Changing a minibinder against an FCP1 homology domain

The target is an FCP1 homology domain-containing protein from a marine sediment metagenome.

Target sequence: MSLPIFIDIDGTLTMTGGEPWGEPCPERLQRVRDLVAAGEEVVIWSGGGTAYARAFADKHGLEVMAVVGKPGLMVDDNPNLRPEQRLQTVLPEDFFHDC

Starting binder sequence: SKKRKWVKGKVTITATDKNGKTTRIVVPMEIGNFTAEALRRIVIGLFLILLERFPDYVEFSAKVEQEEDGSTLLELEYTAAELAALQ

Co-folded model of the target and the binder:
């Protein structure tokens, strides 16, 4: 079974810091559009909530299947949940192949 | 405008640990284009994320409800073993 790809906004599809805040990364946005067009199931998720994520997807033409708020109960300082663990978490540069 | 029709809802996940203690996790969502099967895959993805972060959970159940009328869009249940077999 193929599972959806959960893609973060801040720091992943946008650059952090600088002015204006949340400057989009056009190449990564296009890669997401290409994934959707190829039939991949993409979910955008954000700690900023669903209204923020929905507005972002609409503004940039990301026809993703859903947007999801990151759960507030997932506050976790477990050092064993590092980004490189297993296939469910990858760094943005490893997923998009950009450096 | 590039606005799409979005359905507002939430998924309520009940996770049970190895000592039988349950934790309820409510995740808001807005759904663009979906089938029941696609929604199921989203929820399984959430279970896998929770299991990765909290490896003591042994069982997960979820109910997805539409905000507009409270109707149930999906219910499902997986053990940690069943989730591991999907990877």
């Amino acid at each position: 079974m193929s599972l959806p790809i959960f893609i973060d906004i801040d720091g992943t599809l946008t650059m952090t810091g600088g002015e204006p805040w949340g400057e989009p990364c056009p190449e990564r946005l296009q890669r997401v559009r290409d994934l959707v067009a190829a039939g991949e199931e993409v979910v955008i998720w954000s700690g900023g909530g669903t209204a923020y994520a929905r507005a972002f997807a609409d503004k940039h033409g990301l026809e993703v299947m859903a947007v999801v708020g990151k759960p507030g109960l997932m506050v976790d300082d477990n050092p064993n949940l590092r980004p490189e663990q297993r296939l469910q978490t990858v760094l943005p540069e490893d997923f998009f192949h950009d450096c | 405008s590039k606005k799409r029709k979005w359905v507002k809802g939430k998924v309520t996940i009940t996770a049970t640990d190895k000592n039988g203690k349950t934790t309820r996790i409510v995740v808001p969502m807005e759904i663009g284009n979906f089938t029941a099967e696609a929604l199921r895959r989203i929820v399984i993805g959430l279970f896998l994320i929770l299991l990765e972060r909290f490896p003591d959970y042994v069982e997960f159940s979820a109910k997805v409800e539409q905000e507009e009328d409270g109707s149930t869009l999906l219910e499902l249940e997986y053990t940690a073993a069943e989730l591991a077999a999907l990877q």

All structures and binding effects here are model predictions, and experiments might show otherwise.

1. The first variant makes R24E and V26P in the binder's second strand. Arg24 has no lasting contact with the target, and Val26 only grazes target Pro71. My read on this pair is probably no real difference in predicted affinity. Neither new residue holds a contact, which suggests there is little to lose at these positions. The starting design remains the running best.

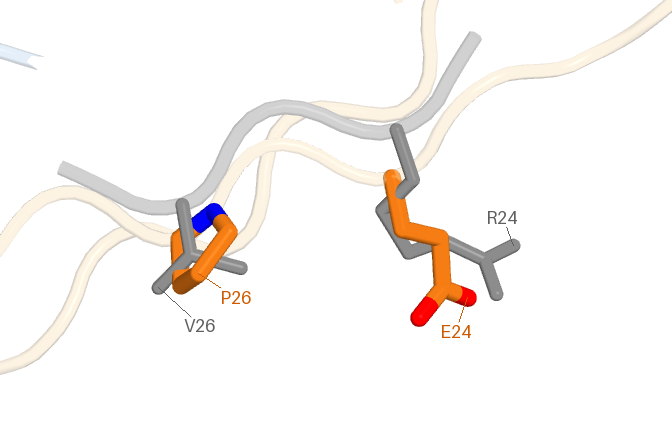
R24E and V26P, with old side chains in gray and new ones in orange; target residues, blue in these close-ups, are too distant to appear here. In every panel, a dashed line is a polar contact in that particular model; some don't hold up in repeat predictions, and the text doesn't count them.

2. Next come P28V, I31K, R53A and F54H. Binder Pro28 rests against target Thr50 and Gly69, with a backbone hydrogen bond to Gly69. Ile31 brushes target Met65 and Ala66, while Arg53 and Phe54 make no steady contact. When these mutations are modeled, the complex is severely destabilized. No reliable binding arrangement emerges, so there are no new contacts to identify a culprit. All four are dropped.

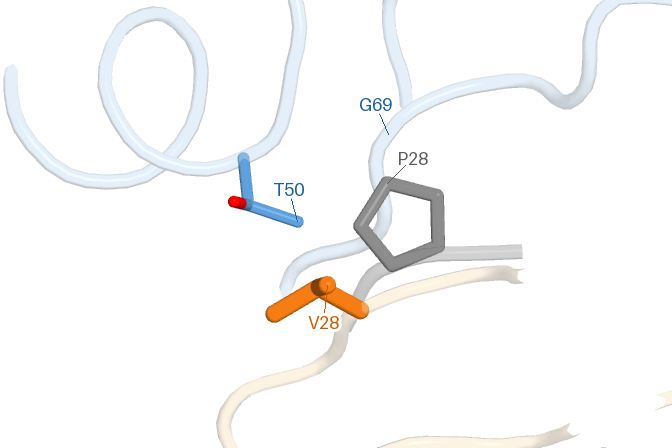
P28V beside target Thr50 and Gly69.

3. This variant combines M29S in the second strand with L48F in the first helix. Met29 lies against target Val68, and Leu48 against target Leu3. The variant is predicted to bind less avidly than the running best, and is set aside. Phe48 keeps the Leu3 contact, but Ser29 only skims target Thr50, Val67 and Val68, and binder Ile42 loses target Val43. A small polar serine plausibly covers Val68 less well than methionine, though L48F may contribute.

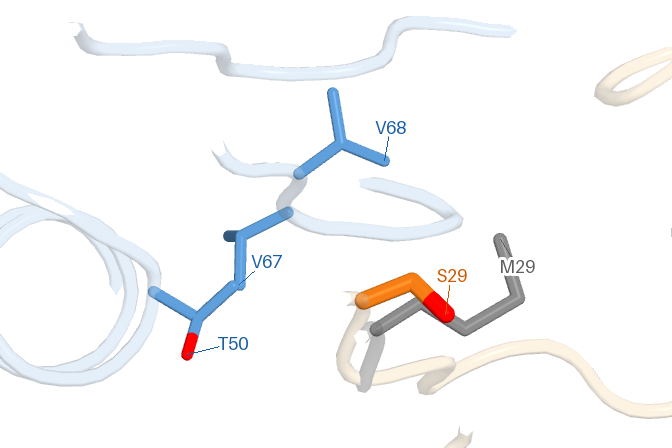
M29S with target Thr50, Val67 and Val68.

4. R41E and I44Q both alter the first helix. Binder Arg41 contacts target Met1, Pro4 and Glu41, forming a salt bridge with the glutamate, and Ile44 sits against target Met1 and Leu3. In this model, the mutations appear to leave the binder worse at binding the target. The binder's new Glu41 still reaches Pro4 but lies near the like-charged target Glu41, and Gln44 only grazes Leu3. Charge repulsion and lost hydrophobic contact are both reasonable explanations. Neither mutation is kept.

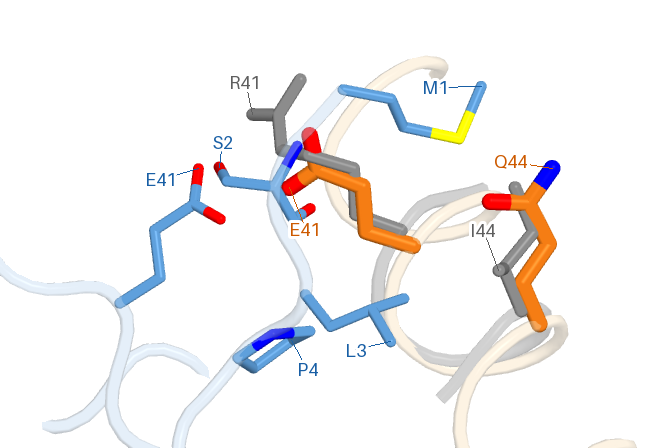
R41E and I44Q near target Met1, Leu3, Pro4 and Glu41.

5. E52K and R53Q sit at the end of that helix, where Glu52 lightly touches target Gln88 and Arg53 has no stable partner. The predicted interaction with the target is essentially unaffected. Lys52 makes no lasting contact, while Gln53 settles against target Arg86. This edge of the interface seems tolerant in the starting design, which stays the running best.

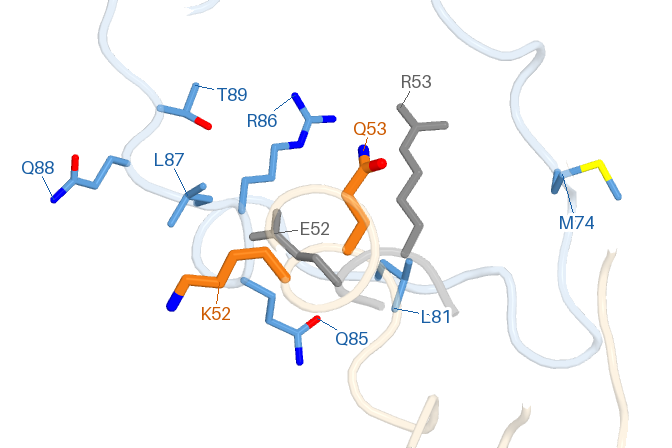
E52K and R53Q near target Gln85, Arg86, Leu87, Gln88 and Thr89.

6. Here R24E, V26P and R53Q return, joined by P28E. Of the old residues, Pro28 is the most engaged, lying on target Thr50 and Gly69; Val26 grazes target Pro71, and the two arginines make no steady contact. Given these mutations, the binder is expected to bind the target better. Glu28 keeps the backbone bond to Gly69, Pro26 brushes target Pro71 and Gly72, Gln53 brushes target Gln88, and Glu24 stays free. Some contacts disappear, including hydrogen bonds from binder Trp6 to target Asp58 and binder Glu30 to target Thr50, so the contacts do not explain the gain. P28E is the only newcomer, but it is not tested alone. All four enter the running best.

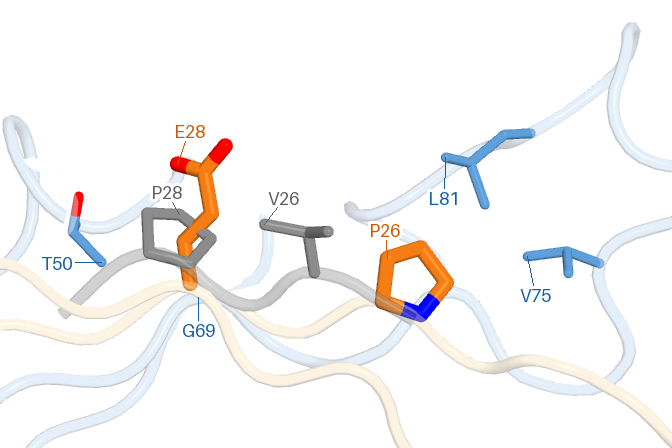
P28E and V26P with target Thr50, Gly69, Val75 and Leu81.

7. I25L and E30D are conservative mutations in the second strand. Ile25 lies against target Pro71 and Leu73. Glu30 contacts target Thr50 and Val67, makes a backbone bond to Val67, and forms a salt bridge with target Arg54. My read is probably a large loss in predicted affinity. Asp30 retains those interactions, but Leu25 moves to target Met74 and the binder shifts, bringing its Lys8 near the like-charged Arg54. The shorter acid or the differently branched leucine may force a poorer fit. Both are discarded.

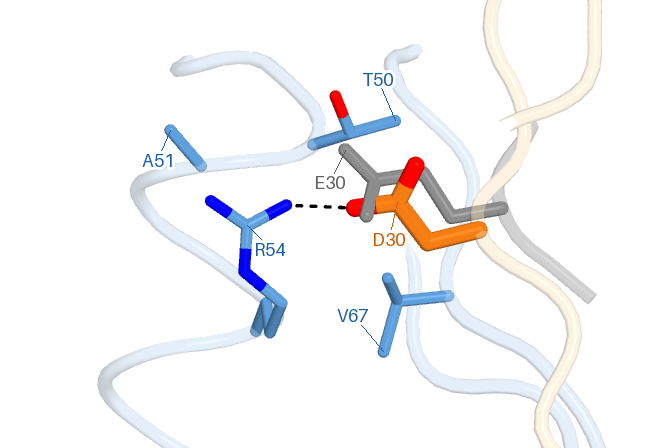
E30D with target Thr50, Ala51, Arg54 and Val67.

8. This variant pairs R4W, in the binder's opening loop, with E52D. Arg4 lies along target Glu63 and hydrogen-bonds to the backbone of target Val64, while Glu52 now hydrogen-bonds to target Thr89. When the pair is modeled, the complex is destabilized. Trp4 keeps the Glu63 contact without the Val64 bond, and Asp52 trades Thr89 for target Arg86 and Leu87, bonding to the latter's backbone. Losing either original hydrogen bond could matter. The running best stands.

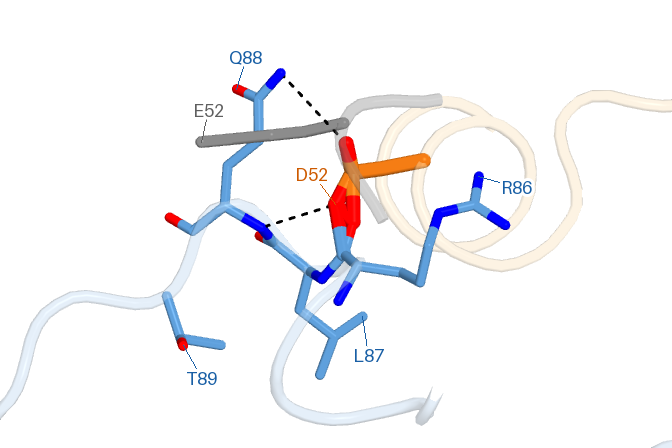
E52D with target Arg86, Leu87, Gln88 and Thr89.

9. The next mutations are I31R and I42A. Strand residue Ile31 brushes target Met65 and Ala66, and helix residue Ile42 nestles against target Val43 and Met65. This variant is predicted to bind far less avidly than the running best, and is dropped. Arg31 makes the same light contacts as before, but Ala42 scarcely reaches target Pro4, Phe6 and Met65. Alanine probably leaves this hydrophobic patch underfilled. Still, variant 2 also placed a positive charge at 31, so I31R remains a suspect.

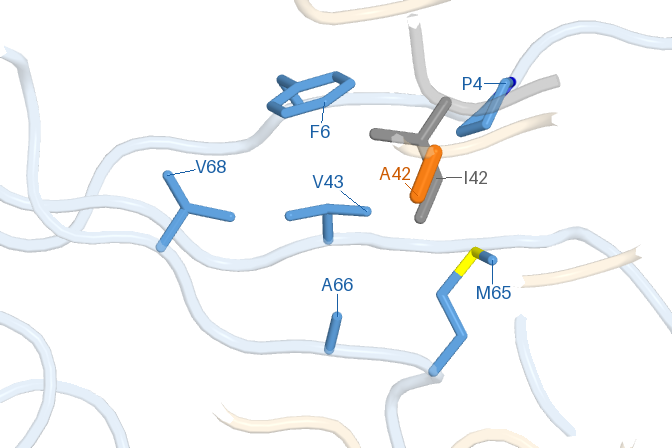
I42A among target Pro4, Phe6, Val43, Met65, Ala66 and Val68.

10. E28L and F54Y follow. Glu28 contributes its backbone bond to target Gly69, and Phe54, in the loop after the helix, now rests on target Met74. In this model, the pair appears to leave the binder no better or worse at binding. Leu28 preserves the backbone bond, and Tyr54 contacts target Met74 and Asp76. Position 28 therefore seems not to require a negative charge. Neither mutation is carried forward.

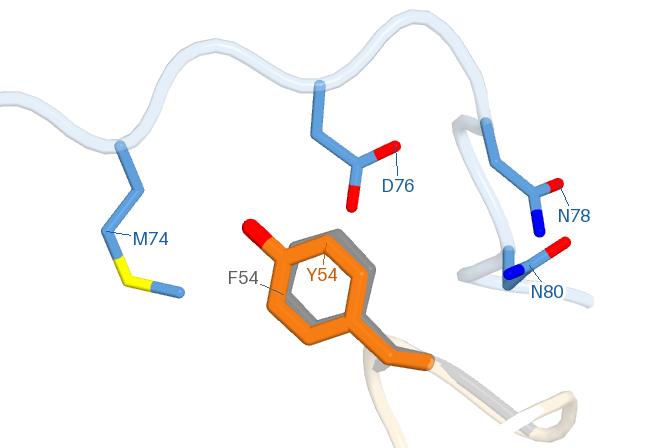
F54Y, with the old binder laid onto the new pose, near target Met74, Asp76, Asn78 and Asn80.

11. Now I42W is combined with E52H. Ile42 sits against target Val43 and Met65, and Glu52 bonds to target Thr89. The predicted interaction suffers badly. The model cannot place the binder with confidence. Tryptophan may be too bulky for the space isoleucine occupies, although the histidine's effect cannot be separated out. Both are rejected.

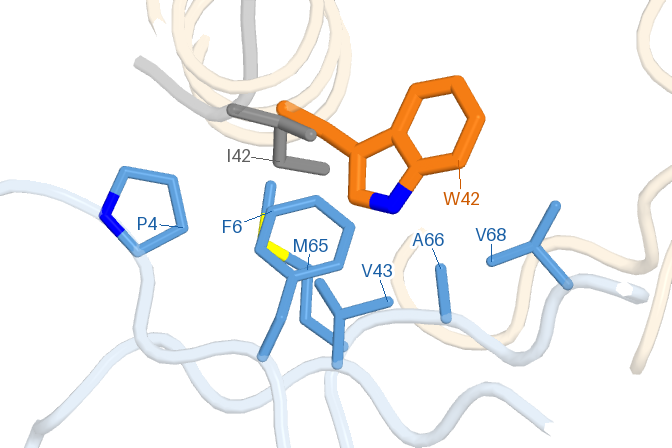
I42W among target Pro4, Phe6, Val43, Met65, Ala66 and Val68.

12. A38K and F54N change the first helix and the loop beyond it. Ala38 just reaches target Glu41 and Met65, and Phe54 rests on target Met74. With these mutations, the binder is expected to bind the target better. Lys38 lies against Met65, while Asn54 has no steady contact. Binder Glu52 gains contact with target Arg86 and a bond to the Leu87 backbone, and Glu30 regains its bond to target Thr50, although binder Asn33 lets go of Met65. Lysine's long hydrocarbon stem may cover Met65 better, or the smaller residue at 54 may let the helix end settle. Both join the running best.

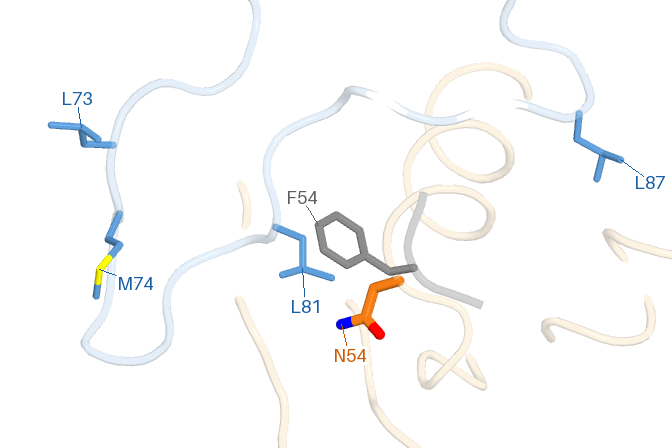
F54N near target Leu73, Met74, Leu81 and Leu87.

13. This variant carries W6E, E30L, I42W and E52H. Trp6, in the first strand, lies on target Arg54 and Ala66, and Glu30 bridges to Arg54 and bonds to target Thr50 and Val67. Ile42 contacts target Phe6 and Met65, and Glu52 engages the target loop from Arg86 to Thr89. My read is probably a severe loss in predicted affinity. No trustworthy complex emerges. I42W and E52H already had this effect together, so we learn little about the other two. None is kept.

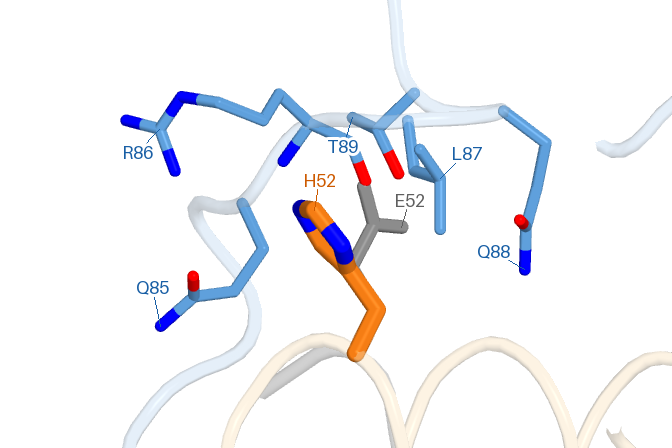
E52H, with the variant laid onto the earlier design's pose, near target Gln85, Arg86, Leu87, Gln88 and Thr89.

14. V27I and L46I swap similar hydrophobic residues. Strand residue Val27 skims target Val68, Gly69 and Pro71, and helix residue Leu46 contacts target Phe6 and Trp45. When they are modeled, the complex is about as stable as before. Ile27 sits more firmly on Pro71, while Ile46 keeps Phe6 but loses Trp45. A small gain and loss may cancel, or neither may matter much. The running best is unchanged.

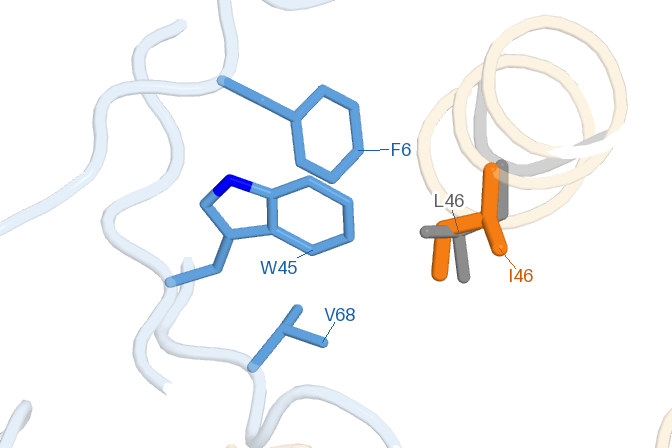
L46I with target Phe6, Trp45 and Val68.

15. Next are W6D and E28I. Trp6 covers target Arg54 and Ala66, and Glu28 makes its backbone bond to target Gly69. The variant is predicted to bind much less avidly than the running best, and is discarded. Asp6 hardly touches Arg54, despite their opposite charges. Ile28 keeps the Gly69 bond and adds contact with target Thr50, but binder Arg4 loses target Glu63 and Glu30 loses its Thr50 bond. Removing tryptophan's broad ring is a plausible cause. However, valine at 28 in variant 2 also accompanied a large loss, so a side chain branched near the backbone might be unwelcome there.

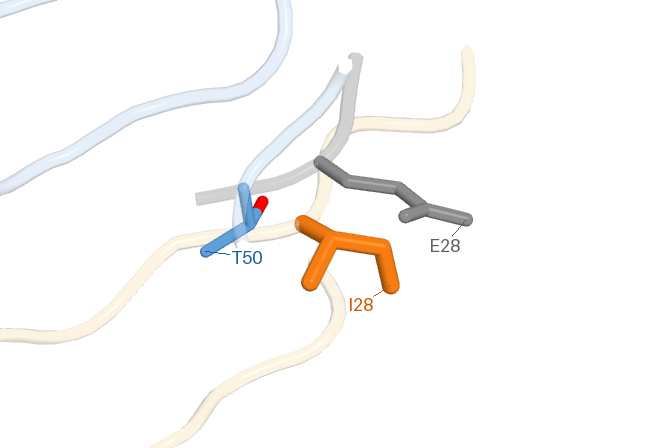
E28I beside target Thr50.

16. K2P and G32A alter the opening loop and the second strand. Lys2 has no lasting contact, and Gly32 makes a backbone hydrogen bond to target Met65. In this model, the pair appears to leave the binder better at binding the target. Pro2 stays free, Ala32 keeps the bond, and binder Ile31 now rests on target Ala66. A few contacts fade, including that of binder Ile42 with target Phe6. Both mutations restrict backbone motion and may help hold the bound shape, though the contacts alone do not settle this. Both enter the running best.

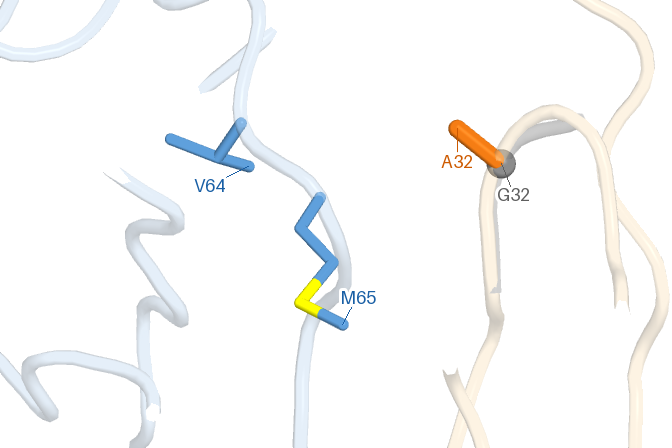
G32A beside target Val64 and Met65.

17. K38L, I42M, L50Y and E52H all lie in the first helix. Lys38 and Ile42 contact target Met65, Leu50 contacts target Met74, and Glu52 lies against target Gln85 while bonding to Thr89. The predicted interaction suffers greatly. Leu38 touches target Glu41 and Met65, Met42 moves to target Phe6, Val43 and Ala66, and Tyr50 moves to target Pro71. His52 meets target Leu87 and Gln88 without the Thr89 bond, and binder Met29 loses target Val68. The reshaped helix face may seat poorly, but no single mutation can be blamed. All four are dropped.

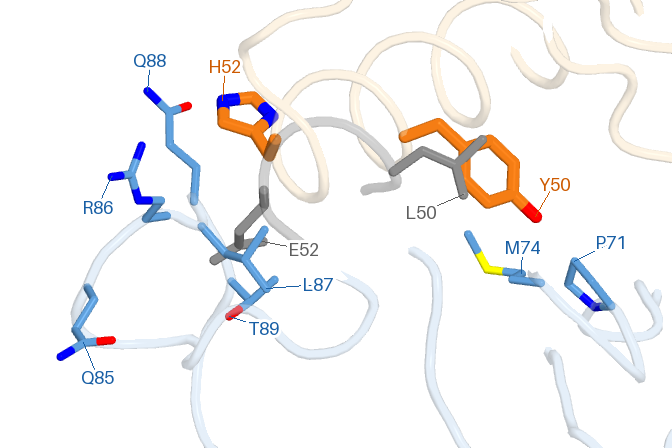
E52H and L50Y near target Pro71, Met74 and the loop from Gln85 to Thr89.

The best design overall is variant 16, which carries K2P, R24E, V26P, P28E, G32A, A38K, R53Q and F54N. Its modeled interface is confident, and it is predicted to bind far better than the starting design.

Final binder sequence: SPKRKWVKGKVTITATDKNGKTTEIPVEMEIANFTAEKLRRIVIGLFLILLEQNPDYVEFSAKVEQEEDGSTLLELEYTAAELAALQ

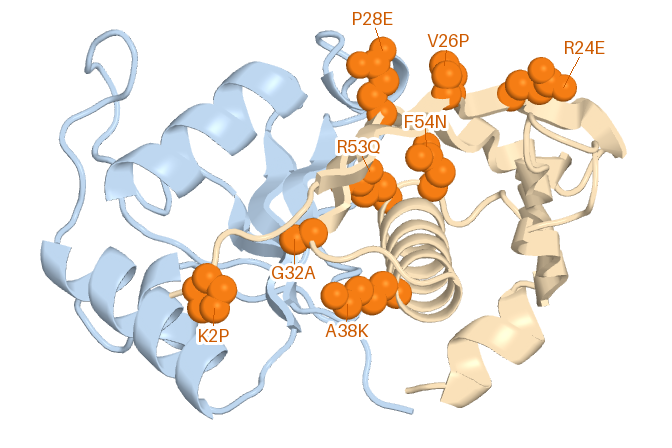
The final complex, with the target in pale blue, the binder in pale orange and side chains that differ from the start as orange spheres.

For this target, the predictions favor a binder strand whose positions 28, 30 and 32 make backbone hydrogen bonds to target Gly69, Val67 and Met65. Along that strand they favor isoleucine at 25 against target Pro71, methionine at 29 over target Val68, and glutamate at 30 paired with target Arg54. Nearby, they favor a broad aromatic at 6 across target Arg54, Ala66 and Val67, and arginine at 4 beside target Glu63 and Val64.

On the helix, the predictions favor medium-sized hydrophobic side chains: Ile42 against target Met65, Ile44 against target Met1 and Leu3, Leu46 and Ile49 against target Phe6 and Trp45, and Leu50 against target Met74. Charged residues flank this face, with binder Lys38 lying on target Met65, Arg41 pairing with target Glu41, and Glu52 bonding to target Thr89.

The predictions argue against resizing or reshaping Ile42, making 29 or 44 polar, shortening Glu30, placing acids at 6 or 41, adding positive charge at 31, and using histidine at 52. Every variant changes several residues, so these cautions apply most securely to the combinations modeled. The predicted gains come mainly from changing residues around the interface while keeping its central side chains.